The target was a putative beta-lactamase-inhibitor-like PepSY-like domain-containing protein from Pontibacter.

Target sequence: MKLMTMSFLAASFFSLSTLPFIDQDQDIPQSEVPSVVLNALSSAYPNAASVEWEKVKDIYEAEFDIDTKEYTVQLSATGTILQTKQDLGDTELPEAVKSAIAANYKNYKLDDADLLEKDGRQYYQVELDGRLKDKKLVLDAAGKEQNNVSYWD

Starting minibinder: MPEAKVKVYVRYPDPREVLRQLFRLKAELRRRHGIRAMVRGFPMKVGENVYRHIIRVKAASEGELREHVEVVEREARARLRAHGIEVLDIEVEQ

The two are predicted to dock like this:
């Protein structure tokens, strides 16, 4: 049992009254998602079931599974898909990407991978586990690092 | 939304079979407990026949997250043991 006293809880309650307006991911029920966003998702992913929704400002994020793969889809309030990612298994990363990581990041182990789609292009985002710190990279299918594409956490 | 990584270290020669069991665990967690869990498909080899698997758990609050993680740990140990998969350790990272 956390003995964190009323002072932390009181600080949390006081913090609610003093917190700046900041963008935080907020779990929202589907009833609060605009119809145009729901329709855009269902049109693009008709097999998505049990979709979990989050909202930051006017950006909606859907998280769901299809065939044991986790998908995350980011949509504007007008139903435009802005980017998507899907979980990749241990055999789904292109050999060129694995080779580039091995050649350029010796002493790191591949920890996680997603297929990232943005602006009509596909990228591979990876997290590498290192002895001192982790690295997050975005690469194309040829294994070339993409400095102008942000890792989507 | 509060989130935790449940890192499951197992000794088993075939990480794909462990993944299959974890995906079945995910379905049971949702159905029986209402727990949202995601299984990452890229286990890390950390030794001979030893792999680290990740289950991400999300909840609406920190208190609910703690309760859900306890269930996930218990149910993961039970399922994996029932299928002959040795659980070496479970670490929780938030």
């Amino acid at each position: 049992m956390k003995l964190m006293t009323m002072s932390f809880l009181a600080a949390s309650f006081f913090s609610l009254s003093t917190l700046p307006f900041i963008d935080q991911d907020q779990d929202i029920p589907q009833s609060e998602v605009p119809s145009v966003v729901l329709n855009a998702l269902s049109s693009a992913y008709p097999n998505a079931a049990s979709v979990e929704w989050e909202k930051v400002k006017d950006i909606y994020e859907a998280e769901f599974d299809i065939d044991t793969k986790e998908y995350t889809v980011q949509l504007s309030a007008t139903g435009t898909i802005l980017q998507t990612k899907q979980d990749l298994g241990d055999t789904e990363l292109p050999e060129a990407v694995k080779s580039a990581i091995a050649a350029n990041y010796k002493n790191y182990k591949l920890d996680d991978a997603d297929l990232l789609e943005k602006d009509g292009r596909q990228y591979y985002q990876v997290e590498l586990d290192g002895r001192l710190k982790d690295k997050k990279l975005v690469l194309d299918a040829a294994g070339k690092e993409q400095n102008n594409v942000s890792y989507w956490d | 939304m509060p989130e935790a990584k449940v890192k499951v270290y197992v000794r088993y020669p075939d990480p794909r079979e462990v993944l299959r069991q974890l995906f079945r665990l995910k379905a049971e967690l949702r159905r029986r407990h209402g727990i949202r869990a995601m299984v990452r498909g890229f286990p890390m080899k950390v030794g001979e026949n030893v792999y680290r698997h990740i289950i991400r758990v999300k909840a609406a609050s920190e208190g609910e997250l703690r309760e859900h993680v306890e269930v996930v740990e218990r149910e993961a140990r039970a399922r994996l043991r029932a299928h002959g998969i040795e659980v070496l350790d479970i670490e929780v990272e938030q």

Every structure and binding change here came from a computer model's assessment of predicted interfaces, not from measurement.

## Candidate 1

The binder loop replacements R40M and G41A were expected to reduce affinity. Arg40 had formed salt bridges with the target's Glu70, Asp87, Asp112 and Asp114, while Gly41's backbone hydrogen-bonded to Asp87. The candidate could not be placed reliably, perhaps because neutral methionine left that acidic cluster without a partner.

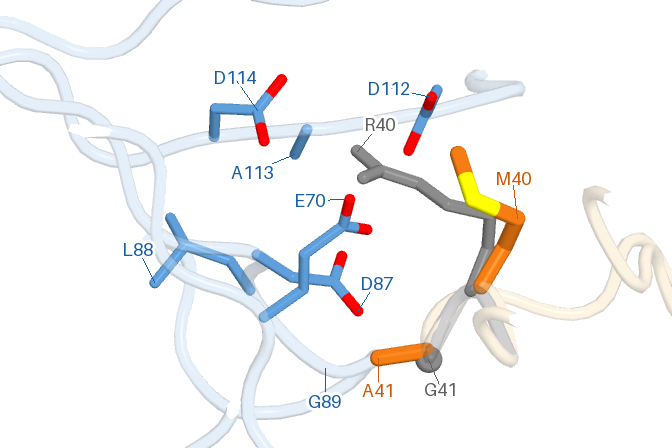
R40M and G41A on the parent's pose near target Glu70, Asp87, Asp112 and Asp114, with old side chains gray, new ones orange and target residues blue. Throughout, dashed lines are the polar contacts of just the one model drawn; the text follows the consensus of the predictions, so the two can differ.

## Candidate 2

F23L in helix 1 and R52K in strand 4 left predicted affinity about unchanged. Leucine still rested against target Thr68, and lysine kept the salt bridge to target Asp111. Although the pose shifted, preserving hydrophobicity and charge apparently sufficed.

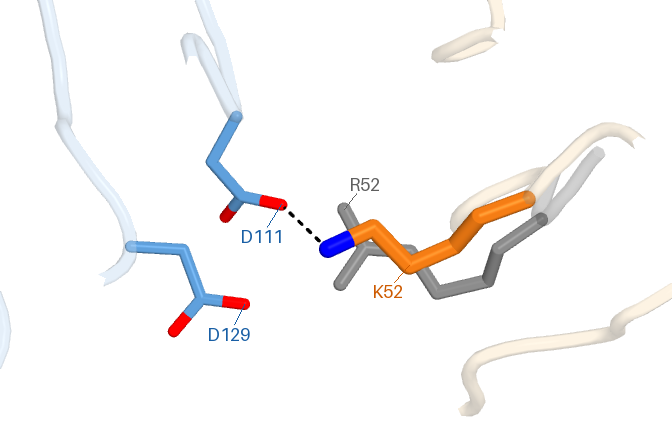
R52K beside target Asp111 and Asp129.

## Candidate 3

Combining R36Q, G41K and R52H gave a far poorer predicted binder, with no dependable pose. Arg36, in strand 2, had paired with target Glu63, and Arg52 with Asp111. Glutamine and mostly neutral histidine would forfeit those attractions, and lysine may have crowded the loop.

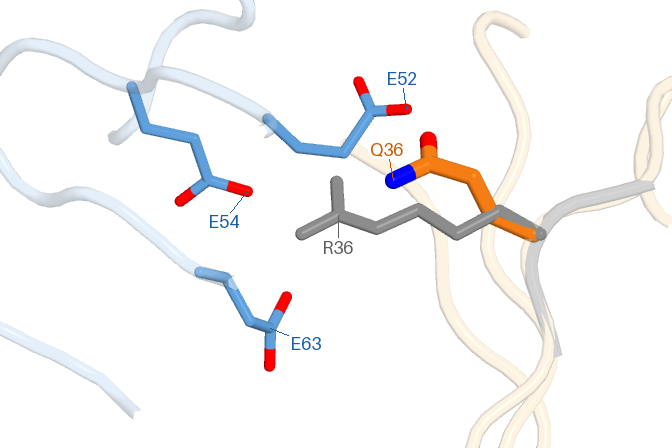
R36Q on the parent's pose, near target Glu52, Glu54 and Glu63.

## Candidate 4

R36N with M44E in strand 3 was expected to reduce affinity sharply. No trustworthy complex emerged. Asparagine removed the charge facing target Glu63, while glutamate added a possibly repulsive one where Met44 had grazed target Asp111 and Asp129.

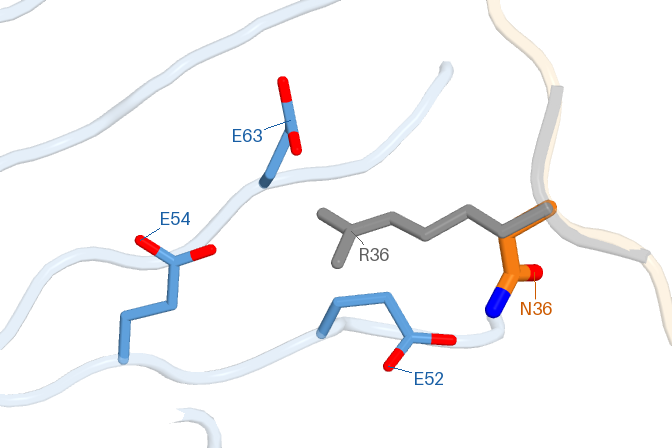
R36N on the parent's pose, near target Glu52, Glu54 and Glu63.

## Candidate 5

F23Y and the strand 4 replacement K58R made a poorer predicted binder. Tyrosine still met target Thr68, and arginine added Asp25 to lysine's target partners, Glu54 and Glu63. However, the pose moved, costing Gly41's hydrogen bond and Met1's contact with target Asp27. Those losses may have outweighed the gains.

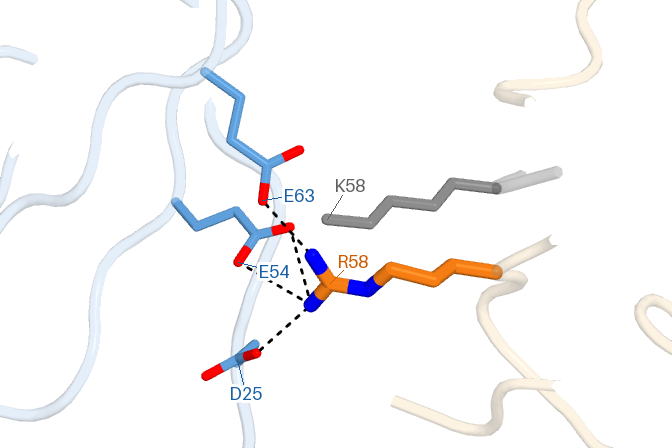
K58R with target Asp25, Glu54 and Glu63.

## Candidate 6

Pairing K58R with the loop replacement F42M made little difference to expected affinity. Methionine retained phenylalanine's contacts with target Gly89, Asp90 and Leu110 and also reached Asp112 and Ala113. Arg58 still bridged to target Glu54 and Glu63. A flexible hydrophobic chain seemed an adequate substitute for the ring.

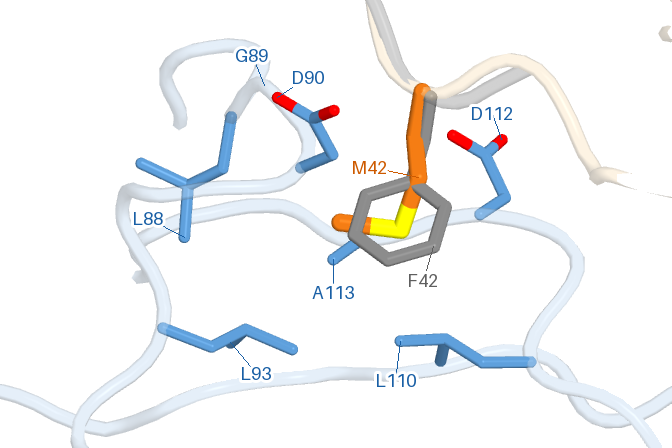
F42M among target Gly89, Asp90, Leu110, Asp112 and Ala113.

## Candidate 7

Predicted affinity fell steeply with K26M in helix 1 and F42A. The binding pose became uncertain. Methionine could not reproduce Lys26's salt bridge to target Asp65, and alanine was probably too small to cover Phe42's patch. Either loss could have been responsible.

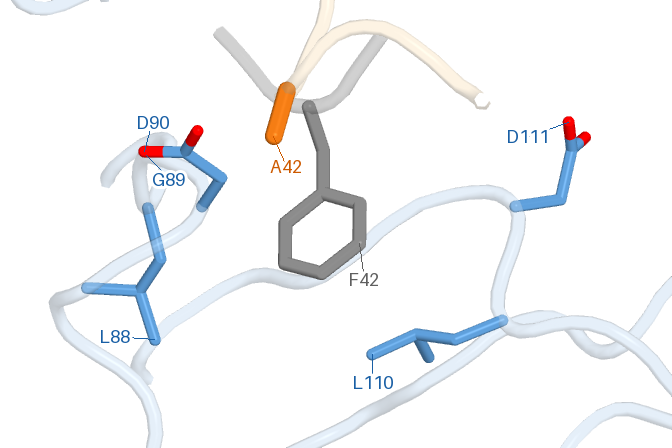
F42A on the parent's pose, near target Gly89, Asp90 and Leu110.

## Candidate 8

R30K in helix 1, R40E and F42A produced a much poorer predicted binder, again without a credible pose. Lysine preserved the charge Arg30 had offered target Glu52. The likelier problems were the missing ring and a glutamate facing Arg40's acidic partners.

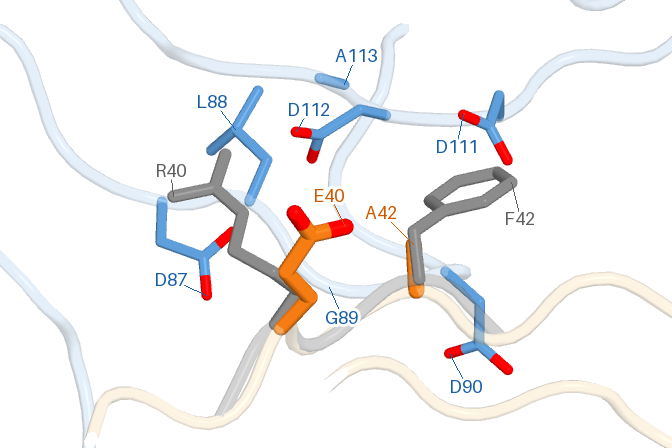
R40E and F42A on the parent's pose, near target Asp87, Gly89, Asp90 and Asp112.

## Candidate 9

R36L and V39A in strand 2, together with R52K, were expected to reduce affinity. Leu36 still lay against target Glu52 but lacked the salt bridge to Glu63, a plausible cause. Position 39 remained peripheral and Lys52 held target Asp111, while the pose shifted and Phe42 left target Asp90 and Leu110.

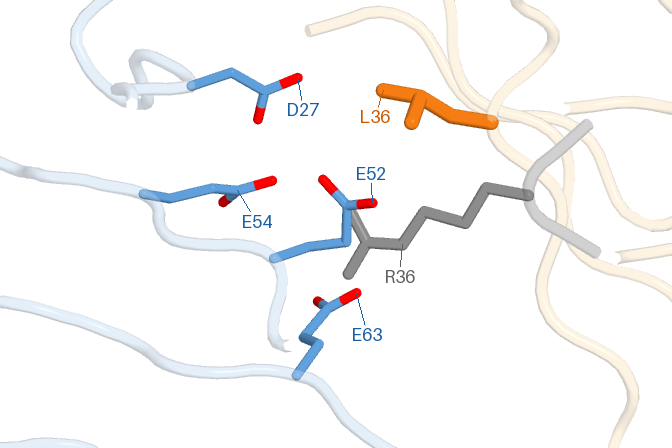
R36L near target Glu52, Glu54 and Glu63.

## Candidate 10

With F23R, plus M44V and K45N in strand 3, the candidate was a comparable predicted binder. Arg23 stayed against target Thr68, adding a hydrogen bond to its backbone and a salt bridge to Asp87. Val44 nestled against target Lys109 and Asp111, and Asn45 made no lasting contact. Arg40 and Arg56 each lost a salt bridge, possibly cancelling the gains.

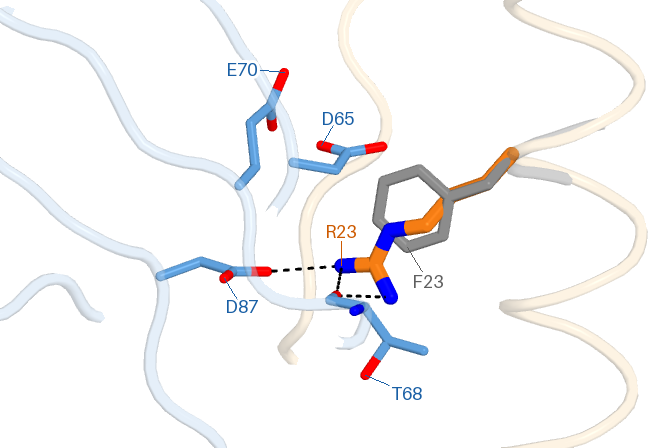
F23R near target Thr68 and Asp87, with the parent laid onto the new pose.

## Candidate 11

E3Q in strand 1, R30L and G41A were expected to enhance affinity, and this candidate became the parent sequence. Gln3 only brushed target Asp153, Leu30 gave up the bridge to Glu52, and Ala41 kept the backbone bond to Asp87. In a shifted pose, binder Lys5 paired with target Asp111 and Asp112, and Lys7 with Asp111, which may explain the gain. Alanine's acceptance here also suggested that R40M had been the first candidate's problem.

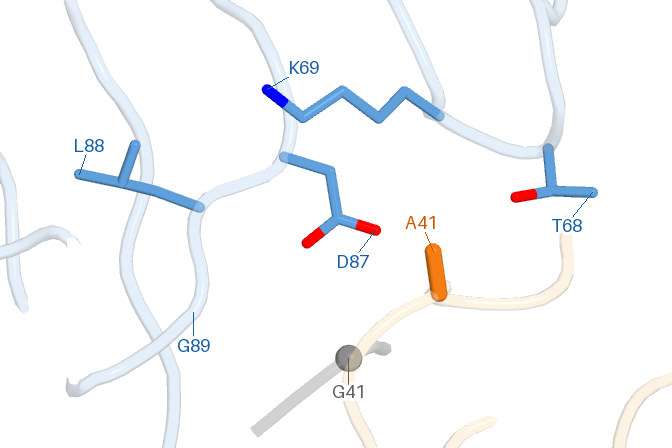
G41A beside target Thr68, Lys69 and Asp87.

## Candidate 12

Adding V39H and the strand 5 replacement V92Y yielded a far poorer predicted binder. His39 made only glancing contacts, as valine had, and position 92 remained out of steady contact. Arg40 lost its bridge to target Glu70, but the contacts hardly explained so large a drop.

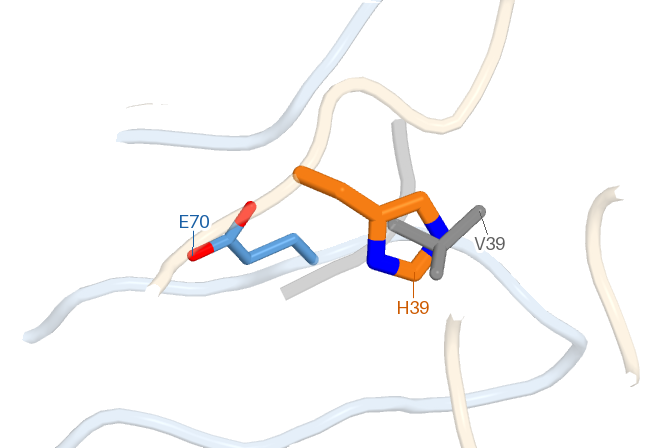
V39H near target Glu70.

## Candidate 13

E73K in helix 2 and V92A gave a better predicted binder, which became the parent sequence. Neither position touched the target steadily, before or after. Binder Met38 gained contact with target Glu63, while Met44 lost Asp111. The contacts offered no clear reason, though added positive charge might have suited this acidic surface.

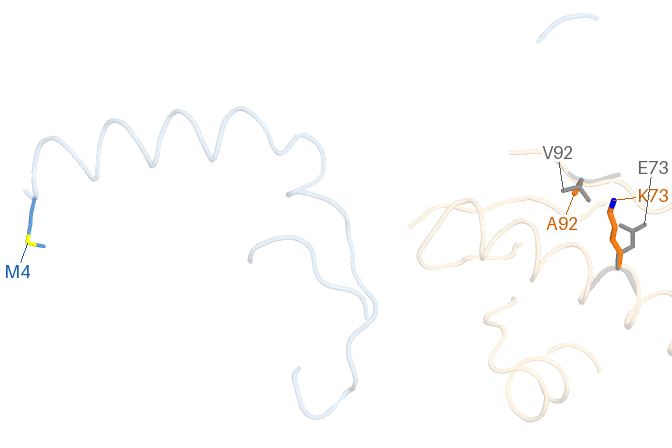
V92A and E73K, with target Met4.

## Candidate 14

F23S, K26R and R36K were expected to reduce affinity greatly. Arg26 maintained the bridge to target Asp65, but little serine scarcely reached Thr68. Arg36 had by now paired with target Asp27, Glu54 and Glu63, whereas lysine merely skimmed Glu52. Charge alone seemed insufficient there, perhaps because arginine's broad guanidinium group can engage several carboxylates.

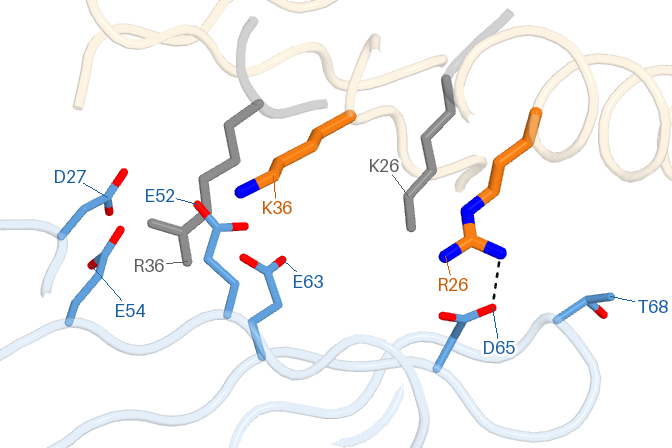
R36K and K26R near target Asp27, Glu52, Glu54, Glu63 and Asp65.

## Candidate 15

M38R in strand 2 with F42K was a much poorer predicted binder. Met38 had lain against target Glu63, Phe64 and Glu70, and Phe42 against Lys69, Asp87, Leu88 and Gly89. No convincing pose remained, suggesting that at least one site needed nonpolar packing despite the nearby acids.

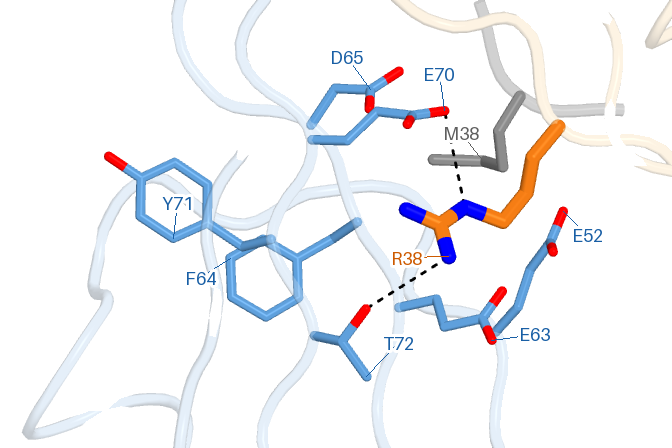
M38R on the parent's pose, near target Glu63, Phe64 and Glu70.

## Candidate 16

L30R and the strand 5 replacement E93K were expected to enhance affinity, and both entered the parent sequence. Arg30 restored the bridge to target Glu52. Glu93 had sat unfavorably near target Asp111, Glu127 and Asp134, whereas lysine paired with Glu127, Asp129 and Asp134. Turning repulsion into attraction probably contributed.

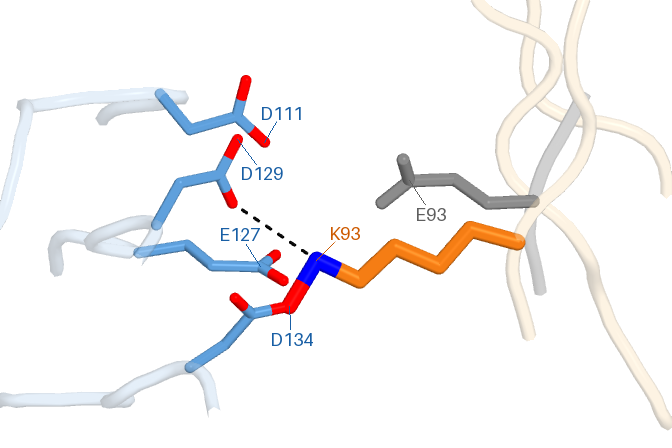
E93K with target Asp111, Glu127, Asp129 and Asp134.

## Candidate 17

R56K in strand 4 and K93E brought a large fall in predicted affinity. Lys56 paired with target Asp112, abandoning arginine's partners, Glu63 and Glu70. Glu93 lost lysine's bridges and faced the like charge of target Asp134. This supported a preference for positive charge at 93, though R56K may have shared responsibility.

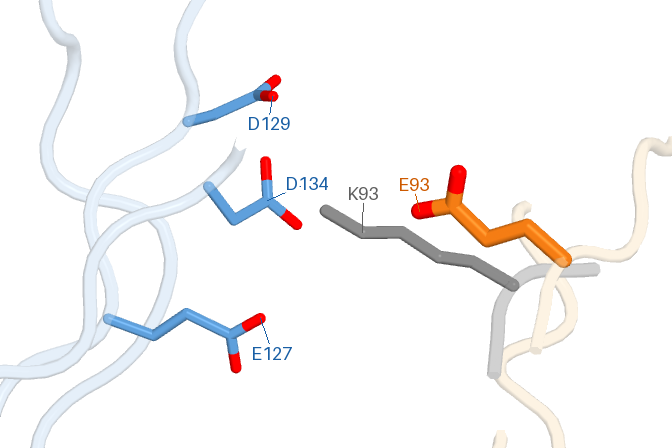
K93E near target Glu127, Asp129 and Asp134.

## Candidate 18

K7L in strand 1 with F42A made a far poorer predicted binder. Leucine dropped Lys7's bridges to target Asp111 and Asp129. Phe42 had spanned target Lys69, Asp87, Leu88, Gly89 and Glu92, but alanine reached only Gly89. Both losses probably mattered.

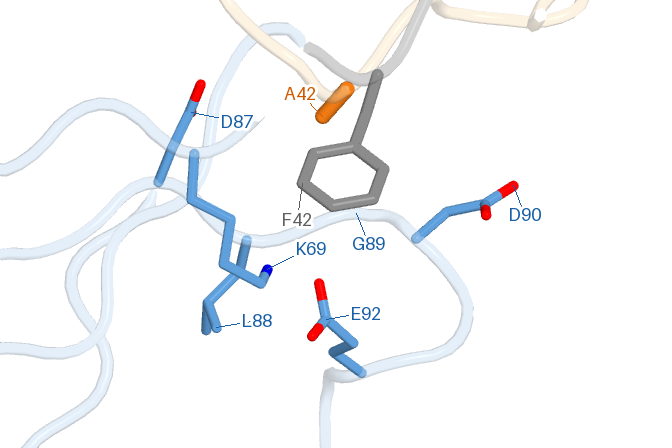
F42A near target Lys69, Asp87, Leu88, Gly89 and Glu92.

## What the predictions favored

Candidate 16 was the best overall, a far better predicted binder than the start, with a confidently modelled interface. It carried E3Q, G41A, E73K, V92A and E93K.

Final sequence: MPQAKVKVYVRYPDPREVLRQLFRLKAELRRRHGIRAMVRAFPMKVGENVYRHIIRVKAASEGELREHVEVVKREARARLRAHGIEVLDIEAKQ

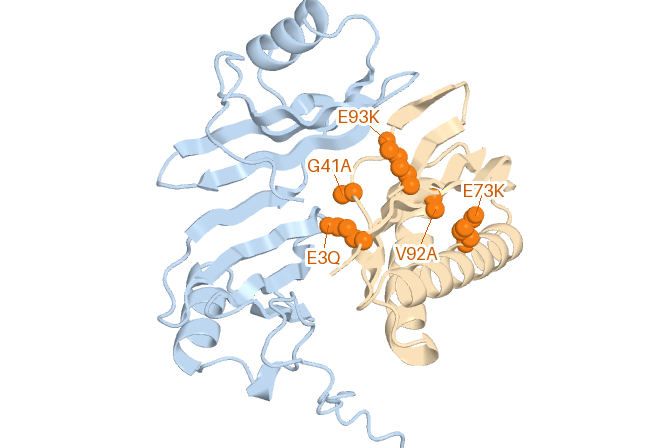
The final complex, with the target pale blue, the binder pale orange and side chains differing from the start as orange spheres.

Because replacements always came in groups, individual preferences remained inferences. The predictions favored positive side chains across the target's acidic face. Binder Arg40 served the cluster of Glu70, Asp87, Asp112 and Asp114, while Arg36, Arg56 and Lys58 covered Glu54, Glu63 and Glu70. Lys26 and Arg30 met Asp65 and Glu52, although Arg30 appeared dispensable. Lys5, Lys7, Arg52 and Lys93 addressed the patch around Asp111, Glu127 and Asp129.

Between those charges, the predictions favored methionine at binder position 38, a small residue at 41, phenylalanine or methionine at 42, and a sizeable side chain at 23. They argued against replacing Arg36 or Arg40, shrinking Phe42, charging positions 38 and 42 together, or placing acids at 40, 44 or 93, opposite the target's own.